Client: The target is a DUF7718 domain-containing protein from Chloroflexota, possibly just one domain of it: MSETQFIVYLDEAQRNRYRHWHIWRFGEITGFLIQYEAFINEQWYPVVRYDATHGQPHRDVLHPDGSQSKEMYSYYNNAEVVTIGKQDIFRNWQQYRASFEREMER

The starting nanobody is: QVQLQESGGGLVQAGGSLRLSCAASGTISSDDLMGWYRQAPGKEREFVATIIGDGYTYYADSVKGRFTISRDNAKNTVYLQMNSLKPEDTAVYYCAVTRLFGEESRYWGQGTQVTVSS

Backbone model:
């Protein structure tokens, strides 16, 4: 069994990052977390999370009010969703951040 | 540098409960991962649970629903509440901190023995 984790900053100001964590066993990923995090008002907020906590990989969009919007990736394996999640965050983190900040102002 | 001290292990009957604690000393960020691992005699060390940031938790399938990891950031302490204990939970339990930055990425405690009798 091996376990890997690291952070990648998405901008020079280091106010946007994603977190990568996974457990590897017998040639496959058995648990993972890919999470976009935004630094807002002097603290880090989780904004988008990809994981398989309940047996199936999925995306959670996290809202400032504590609610979540969930999308299932039931026809994908964990390694595919790790890739999908990284690509989604790399391409879309600015839109995710903007939506989160707008919701904080309401 | 980080030093870890586990406590709370012991002997308990099947179906019983124990609460493990792990106090970290040294410089720890709330962004560092804290987790629990265990090793039974003659087996590889295995993952039990991890907690990240503001309470994202992940559990091994074998303990899901029975164990709960939690963290007190003010005390730099992580806990493992173990309920409905089974003989197969018998192991040395290790706390670990995984740093996201710095030269050394992971620190281990010395371990605490948990023995579950039938």
């Amino acid at each position: 069994m091996s376990e890997t984790q690291f952070i990648v900053y998405l901008d020079e100001a280091q106010r946007n990052r994603y977190r990568h964590w996974h457990i590897w066993r017998f040639g496959e990923i058995t648990g993972f977390l890919i999470q976009y995090e935004a630094f807002i008002n002097e603290q880090w907020y989780p904004v988008v999370r990809y994981d398989a906590t309940h047996g199936q990989p999925h995306r959670d969009v996290l809202h400032p009010d504590g609610s979540q919007s969930k999308e299932m990736y039931s026809y994908y394996n964990n390694a595919e969703v790790v890739t999908i999640g990284k690509q989604d965050i790399f391409r879309n983190w600015q839109q995710y951040r903007a939506s989160f900040e707008r919701e904080m102002e309401r | 540098q980080v030093q870890l001290q586990e406590s709370g292990g012991g002997l308990v009957q099947a179906g019983g409960s124990l609460r493990l604690s792990c106090a970290a000393s040294g410089t720890i960020s709330s962004d560092d991962l804290m987790g629990w691992y265990r090793q039974a005699p003659g087996k590889e060390r295995e993952f039990v649970a991890t907690i990240i940031g503001d309470g994202y938790t992940y559990y091994a399938d074998s303990v899901k629903g029975r164990f709960t990891i939690s963290r007190d950031n003010a005390k730099n302490t992580v806990y493992l509440q173990m309920n409905s204990l089974k003989p197969e939970d018998t192991a040395v339990y290790y706390c670990a901190v995984t740093r996201l930055f710095g030269e050394e990425s992971r620190y281990w405690g010395q371990g605490t023995q948990v023995t579950v009798s039938s």

How does it sit?

Consultant: It lies across the target's strands. The structures and binding outcomes here are all computational predictions, not measurements. Numbering each chain sequentially, not by an antibody scheme, the nanobody's Leu33, Phe47, Thr50 and Tyr58 gather around target Trp21. In CDR2, Ile52 meets target Arg19, and Tyr56 covers target Leu33, Arg49 and Asp51. Asp31 in CDR1 pairs with target Arg17 and Arg19, while CDR3 runs past target Glu3, Gln5 and Ile7. Each trial makes swaps in the baseline, the best nanobody so far.

Client: What does Thr50→Ile in CDR2 do?

Consultant: It is expected to help, and it joins the baseline. Both side chains touch target Trp21, but isoleucine is larger and has no hydroxyl, which probably suits the broad indole ring better.

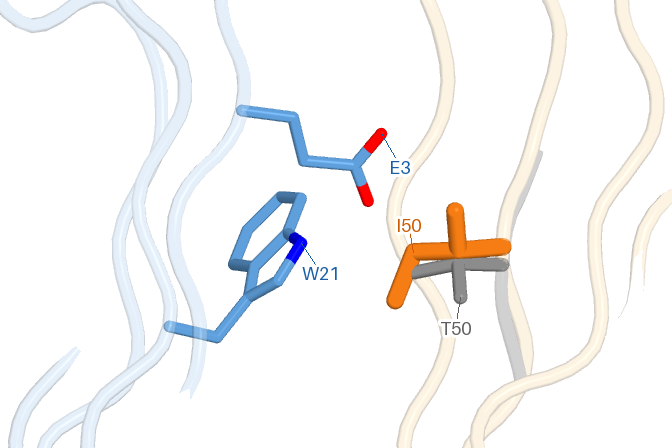
Thr50→Ile near target Glu3 and Trp21, with the old side chain gray, the new one orange and target residues blue. Dashes in these pictures mark polar contacts in a single prediction; the text counts only contacts that most of the models share.

Client: And Tyr56→Gly, in the same loop?

Consultant: The calculation strongly disfavors it, so Tyr56 stays. The ring rests against target Leu33, Arg49 and Asp51, whereas the glycine variant cannot be placed reliably. Removing the side chain presumably takes away a major support.

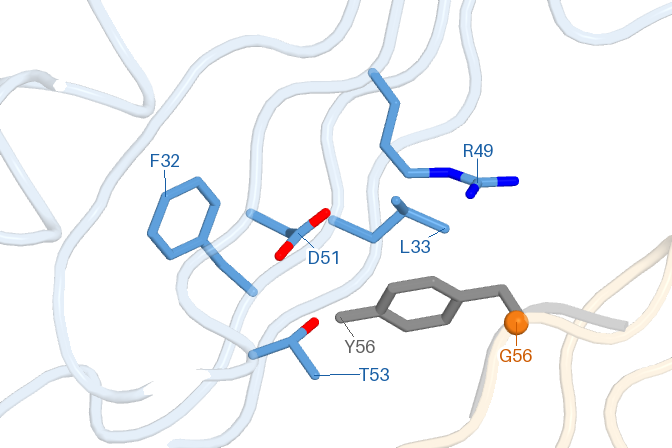
Tyr56→Gly laid onto the earlier pose, with target Leu33, Arg49 and Asp51.

Client: What about Gly53→Leu with Asp54→Gly, both in CDR2?

Consultant: The predicted effect is about neutral, and neither is kept. Asp54 forms a salt bridge with target Arg49 and a hydrogen bond to Gln35, but sits near the like charge of target Glu37. Glycine retains just a backbone hydrogen bond to Arg49. Leu53, unlike the glycine it replaces, touches that Glu37 and makes a backbone hydrogen bond to Gln35. Gains and losses may cancel.

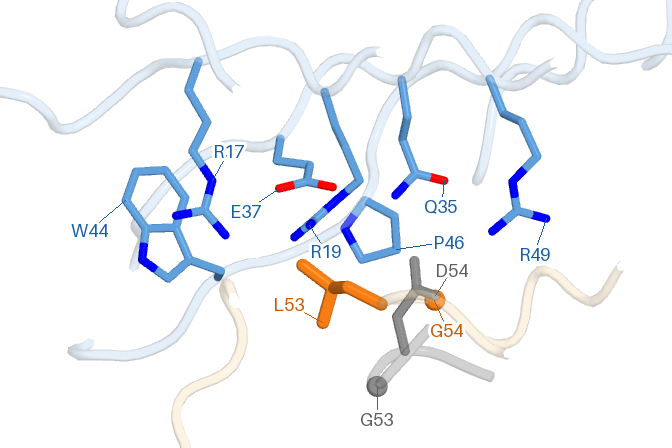
Gly53→Leu and Asp54→Gly, with target Gln35, Glu37 and Arg49.

Client: How does Tyr56→Phe fare?

Consultant: It outperforms the baseline in silico and is carried forward. The ring still covers target Leu33, Arg49 and Asp51, and now also nestles against Thr53. The hydroxyl appears dispensable, and losing it may let the ring settle more closely.

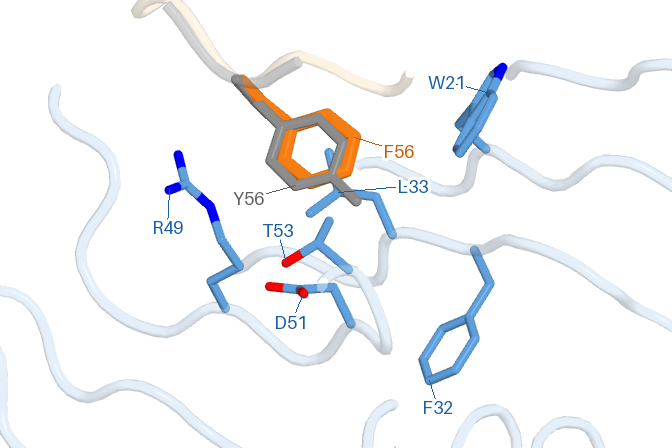
Tyr56→Phe among target Trp21, Leu33, Arg49, Asp51 and Thr53.

Client: What happens with Leu33→Ser in the nanobody's CDR1?

Consultant: This is expected to enhance affinity, so the baseline takes it. Leucine leans on target Gln5 and Trp21; serine instead hydrogen-bonds to Gln5, and the nanobody's Ile52 gains contact with the target's own Leu33. A smaller residue may let its neighbors fit better while giving the glutamine a polar partner.

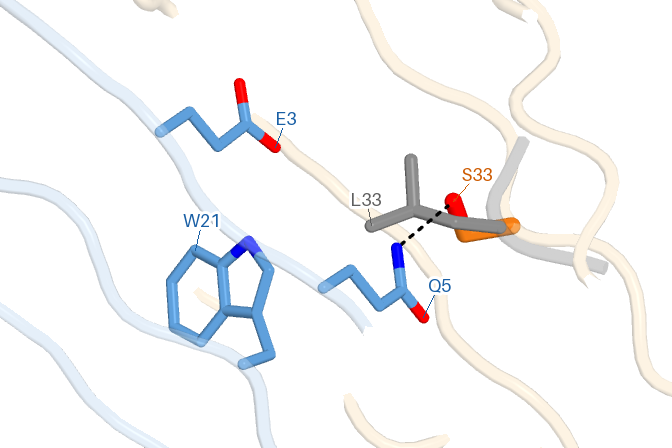
Leu33→Ser beside target Glu3, Gln5 and Trp21.

Client: And Ile52→Asp in CDR2?

Consultant: The predicted effect is strongly negative, and Ile52 remains. Isoleucine fits against target Arg19, Trp21 and Leu33; with aspartate, no dependable pose emerges. Despite the nearby arginine, this spot probably needs nonpolar bulk, and burying a carboxylate is costly.

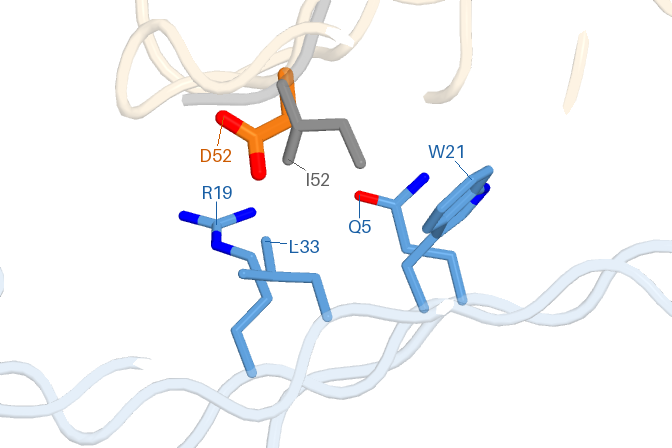
Ile52→Asp laid onto the earlier pose, with target Arg19, Trp21 and Leu33.

Client: What does Tyr58→Arg in CDR2 give?

Consultant: It is expected to hurt badly and is dropped. Tyrosine lies against target Trp21, Gly31 and Thr53 and hydrogen-bonds to the backbone of Thr30. The arginine variant's placement is uncertain, but a flexible, charged chain seems a poor substitute for that flat ring.

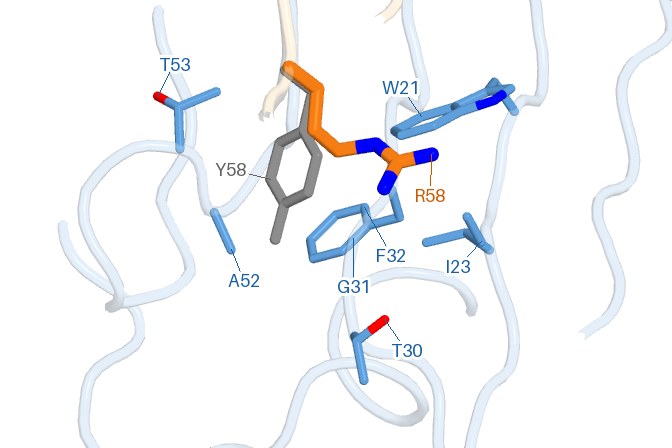
Tyr58→Arg laid onto the earlier pose, with target Trp21, Thr30, Gly31 and Thr53.

Client: Suppose Ile50→Pro in CDR2 comes with Leu100→Phe and Phe101→Tyr in CDR3?

Consultant: That set underperforms by a wide margin in silico, so the baseline holds. Pro50 still touches target Trp21, and Phe100 adds target Phe6 to leucine's contacts with Gln5 and Ile7, but Tyr101 loses its predecessor's hold on Ile7. The nanobody's Asp31 also loses its salt bridge to target Arg19, and Ile52 slips off that arginine. Proline might distort the backbone, though no one swap can be blamed.

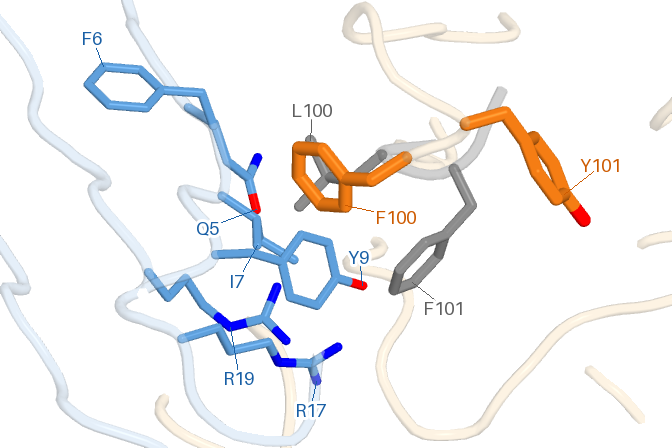
Leu100→Phe and Phe101→Tyr near target Gln5, Phe6 and Ile7.

Client: What about Asp31→Ile, Thr57→Ile and Glu103→Val, one in each CDR?

Consultant: The calculation favors the trio, and all enter the baseline. Ile31 gives up aspartate's salt bridges to target Arg17 and Arg19, but the nanobody's Asp32 takes over at Arg19, and its Asp54 gains a hydrogen bond to target Gln35. Position 57 only grazes target Thr53 either way, and position 103 has no lasting contact. The new side chains' contacts don't explain the gain, which may be indirect.

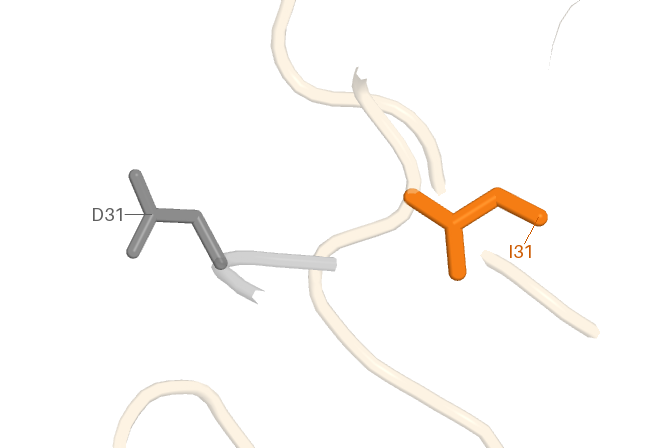
Asp31→Ile, with the old binder laid onto the new pose and no target residue close enough to draw.

Client: And Ile28→Thr in CDR1?

Consultant: Predicted binding is essentially unchanged, and Ile28 stays. Neither residue makes steady contact with the target, which probably explains the indifference.

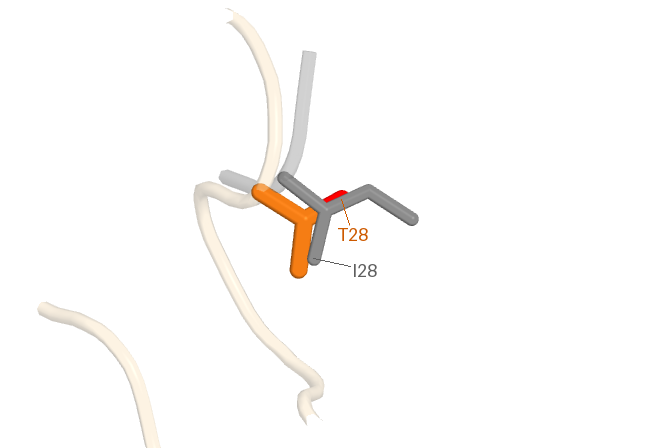
Ile28→Thr, with no target residue close enough to draw.

Client: How do Asp32→Met, Tyr58→Leu and Glu104→Arg do together, again one per CDR?

Consultant: They are expected to reduce affinity sharply, and none is kept. Met32 abandons the salt bridge to target Arg19. Leu58 keeps target Trp21 but loses Gly31, Thr53 and the hydrogen bond to Thr30. Arg104 meets target Phe6, which glutamate only brushes, and the nanobody's Ser30 finds hydrogen bonds to target Arg17 and Arg19. The losses apparently dominate, though their shares can't be separated.

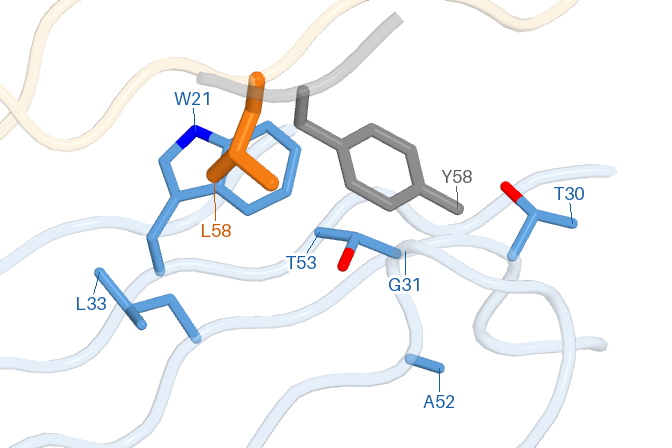
Tyr58→Leu with target Trp21, Thr30, Gly31 and Thr53.

Client: What does Ile52→Val do?

Consultant: The calculation disfavors it, leaving the baseline intact. Valine reaches the same target residues, Arg19, Trp21 and Leu33, so the partners alone don't explain the drop. Being a carbon smaller, it may fill the space less snugly.

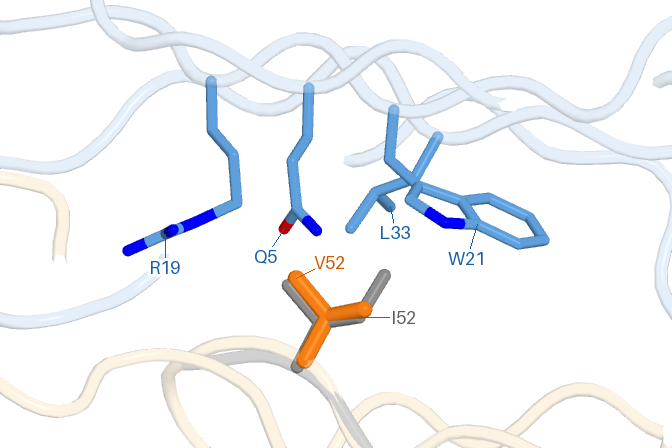
Ile52→Val against target Arg19, Trp21 and Leu33.

Client: And Phe56→Tyr with Leu100→Glu?

Consultant: The pair is expected to hurt and is set aside. Tyr56 hydrogen-bonds to target Thr53 but loses phenylalanine's contact with Trp21. Glu100 stays against target Ile7 and adds a salt bridge to Arg17, yet the new polar bonds don't rescue the design. The result fits the earlier preference for phenylalanine over tyrosine, leaving glutamate's own effect unclear.

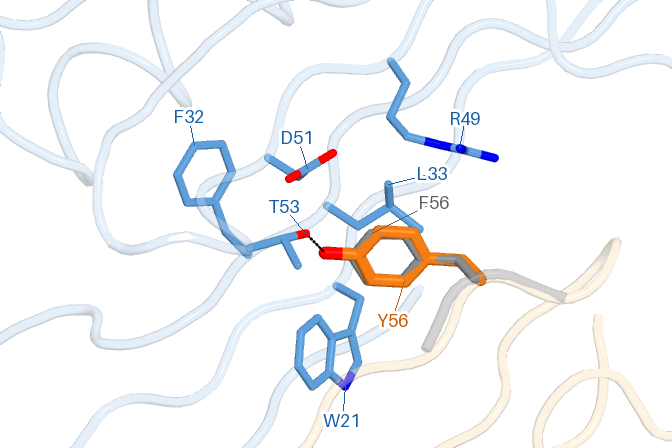
Phe56→Tyr with target Trp21, Leu33, Arg49, Asp51 and Thr53.

Client: What does Tyr58→Arg do on the current baseline?

Consultant: Its predicted effect is again strongly negative, so tyrosine stays. This time there is a pose: arginine touches target Trp21, forms a salt bridge with Asp51 and hydrogen-bonds to Thr53. However, the contacts with target Thr30 and Gly31 vanish, the nanobody's Asp54 lets go of target Gln35 and Arg49, and its Phe47 leaves target Met1. The new charge pair seems to come at the expense of the surrounding fit.

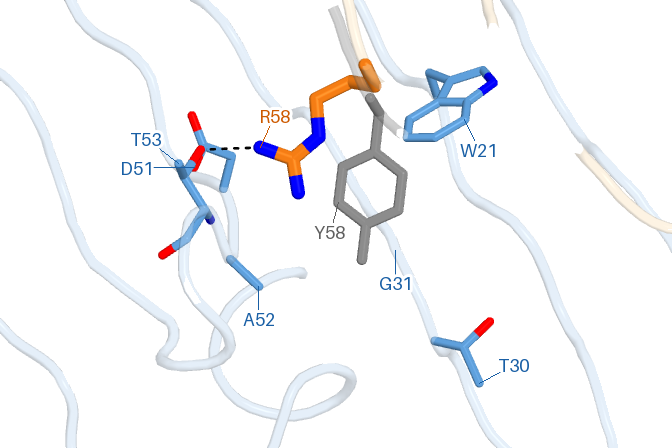
Tyr58→Arg with target Trp21, Thr30, Gly31, Asp51 and Thr53.

Client: How about Asp32→Thr in CDR1?

Consultant: It underperforms in silico, and Asp32 is retained. The salt bridge to target Arg19 becomes a hydrogen bond from a neutral side chain. Since this swap stands alone, it suggests that the negative charge itself matters.

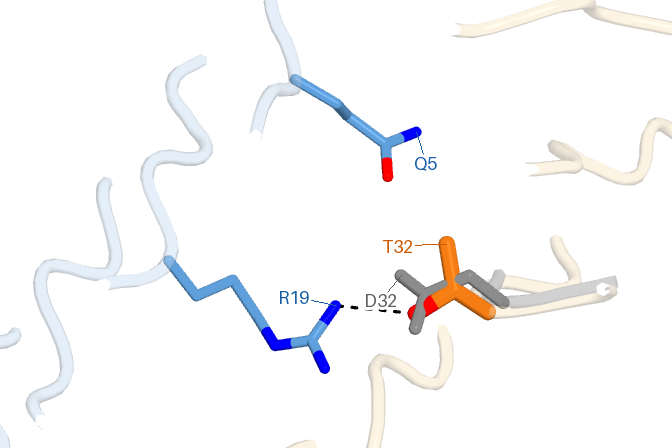
Asp32→Thr near target Gln5 and Arg19.

Client: And Asp32→Gly with Glu104→Met and Arg106→Tyr, the latter two in CDR3?

Consultant: The calculation heavily disfavors the combination, so it is discarded. Gly32 loses the salt bridge to target Arg19, and Tyr106 trades arginine's salt bridge to target Glu3 for a hydrogen bond and some packing. Met104, like glutamate, only skims the target. The nanobody's Asp54 also loses target Gln35 and Arg49. Shedding these charge pairs is a plausible cause, but no single swap is isolated.

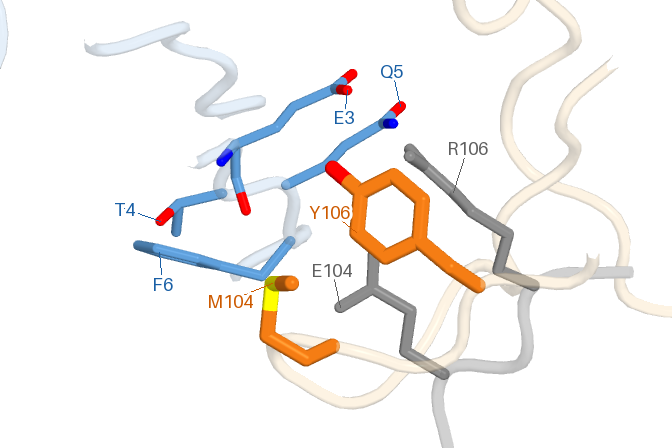
Arg106→Tyr and Glu104→Met with target Glu3, Gln5 and Phe6.

Client: What about Phe56→Trp with Glu104→Leu?

Consultant: The predicted effect is positive, and both join the baseline. Trp56 keeps phenylalanine's partners, reaches target Phe32 and hydrogen-bonds to Asp51. Leu104 settles against target Gln5, Phe6 and Ile7, where glutamate hardly makes contact. The nanobody's Ser33 and Thr98 lose their hydrogen bonds to target Gln5, but the broader packing probably outweighs that. Either swap, or both, could be responsible.

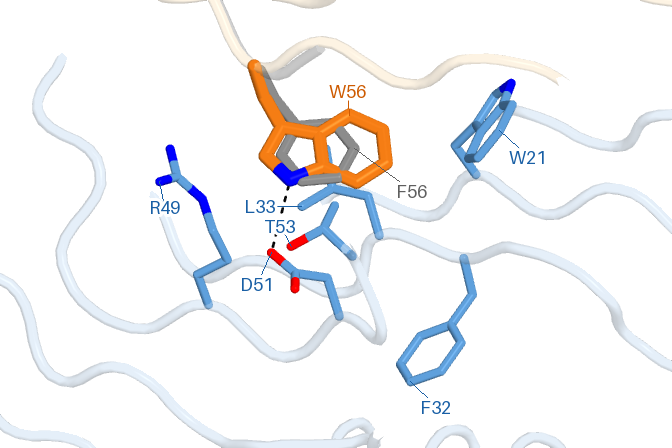
Phe56→Trp among target Trp21, Phe32, Leu33, Arg49, Asp51 and Thr53.

Client: Which design comes out best overall?

Consultant: That latest baseline, which far outperforms the start in silico and has a confidently modelled interface. It carries Asp31→Ile, Leu33→Ser, Thr50→Ile, Tyr56→Trp, Thr57→Ile, Glu103→Val and Glu104→Leu: QVQLQESGGGLVQAGGSLRLSCAASGTISSIDSMGWYRQAPGKEREFVAIIIGDGWIYYADSVKGRFTISRDNAKNTVYLQMNSLKPEDTAVYYCAVTRLFGVLSRYWGQGTQVTVSS

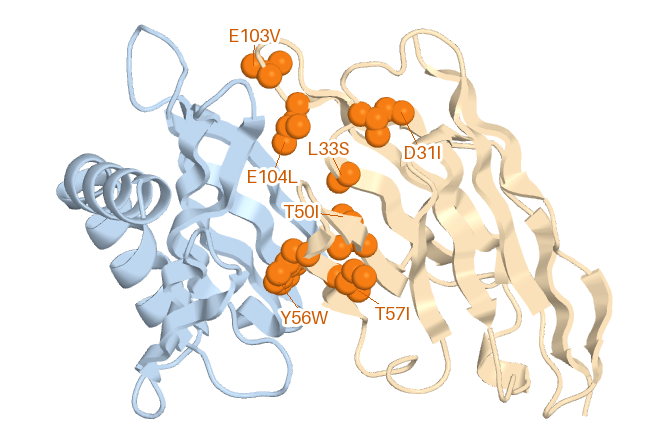
The whole final complex, with the target pale blue, the binder pale orange and side chains that differ from the start as orange spheres.

Client: So what does this target want from a binder?

Consultant: The predictions favor a close-fitting nonpolar cluster around target Trp21 and Leu33. On the nanobody, that means isoleucine at 50 and 52, tyrosine at 58 with its hydrogen bond to the target backbone, and an aromatic ring at 56, phenylalanine or possibly tryptophan. Framework Phe47 adds to the cluster, and serine beats leucine at neighboring position 33.

Around this core, the best modelled design pairs Asp32 with target Arg19, Asp54 with target Arg49 and Arg106 with target Glu3; only Asp32 is supported by a lone swap. Leucines at 100 and 104 cover target Ile7, though their separate worth is unknown.

The predictions argue against glycine at 56, a smaller or acidic residue at 52, arginine at 58 and removing the charge at 32. Above all, they favor preserving the fit around target Trp21 over trading it for an extra salt bridge.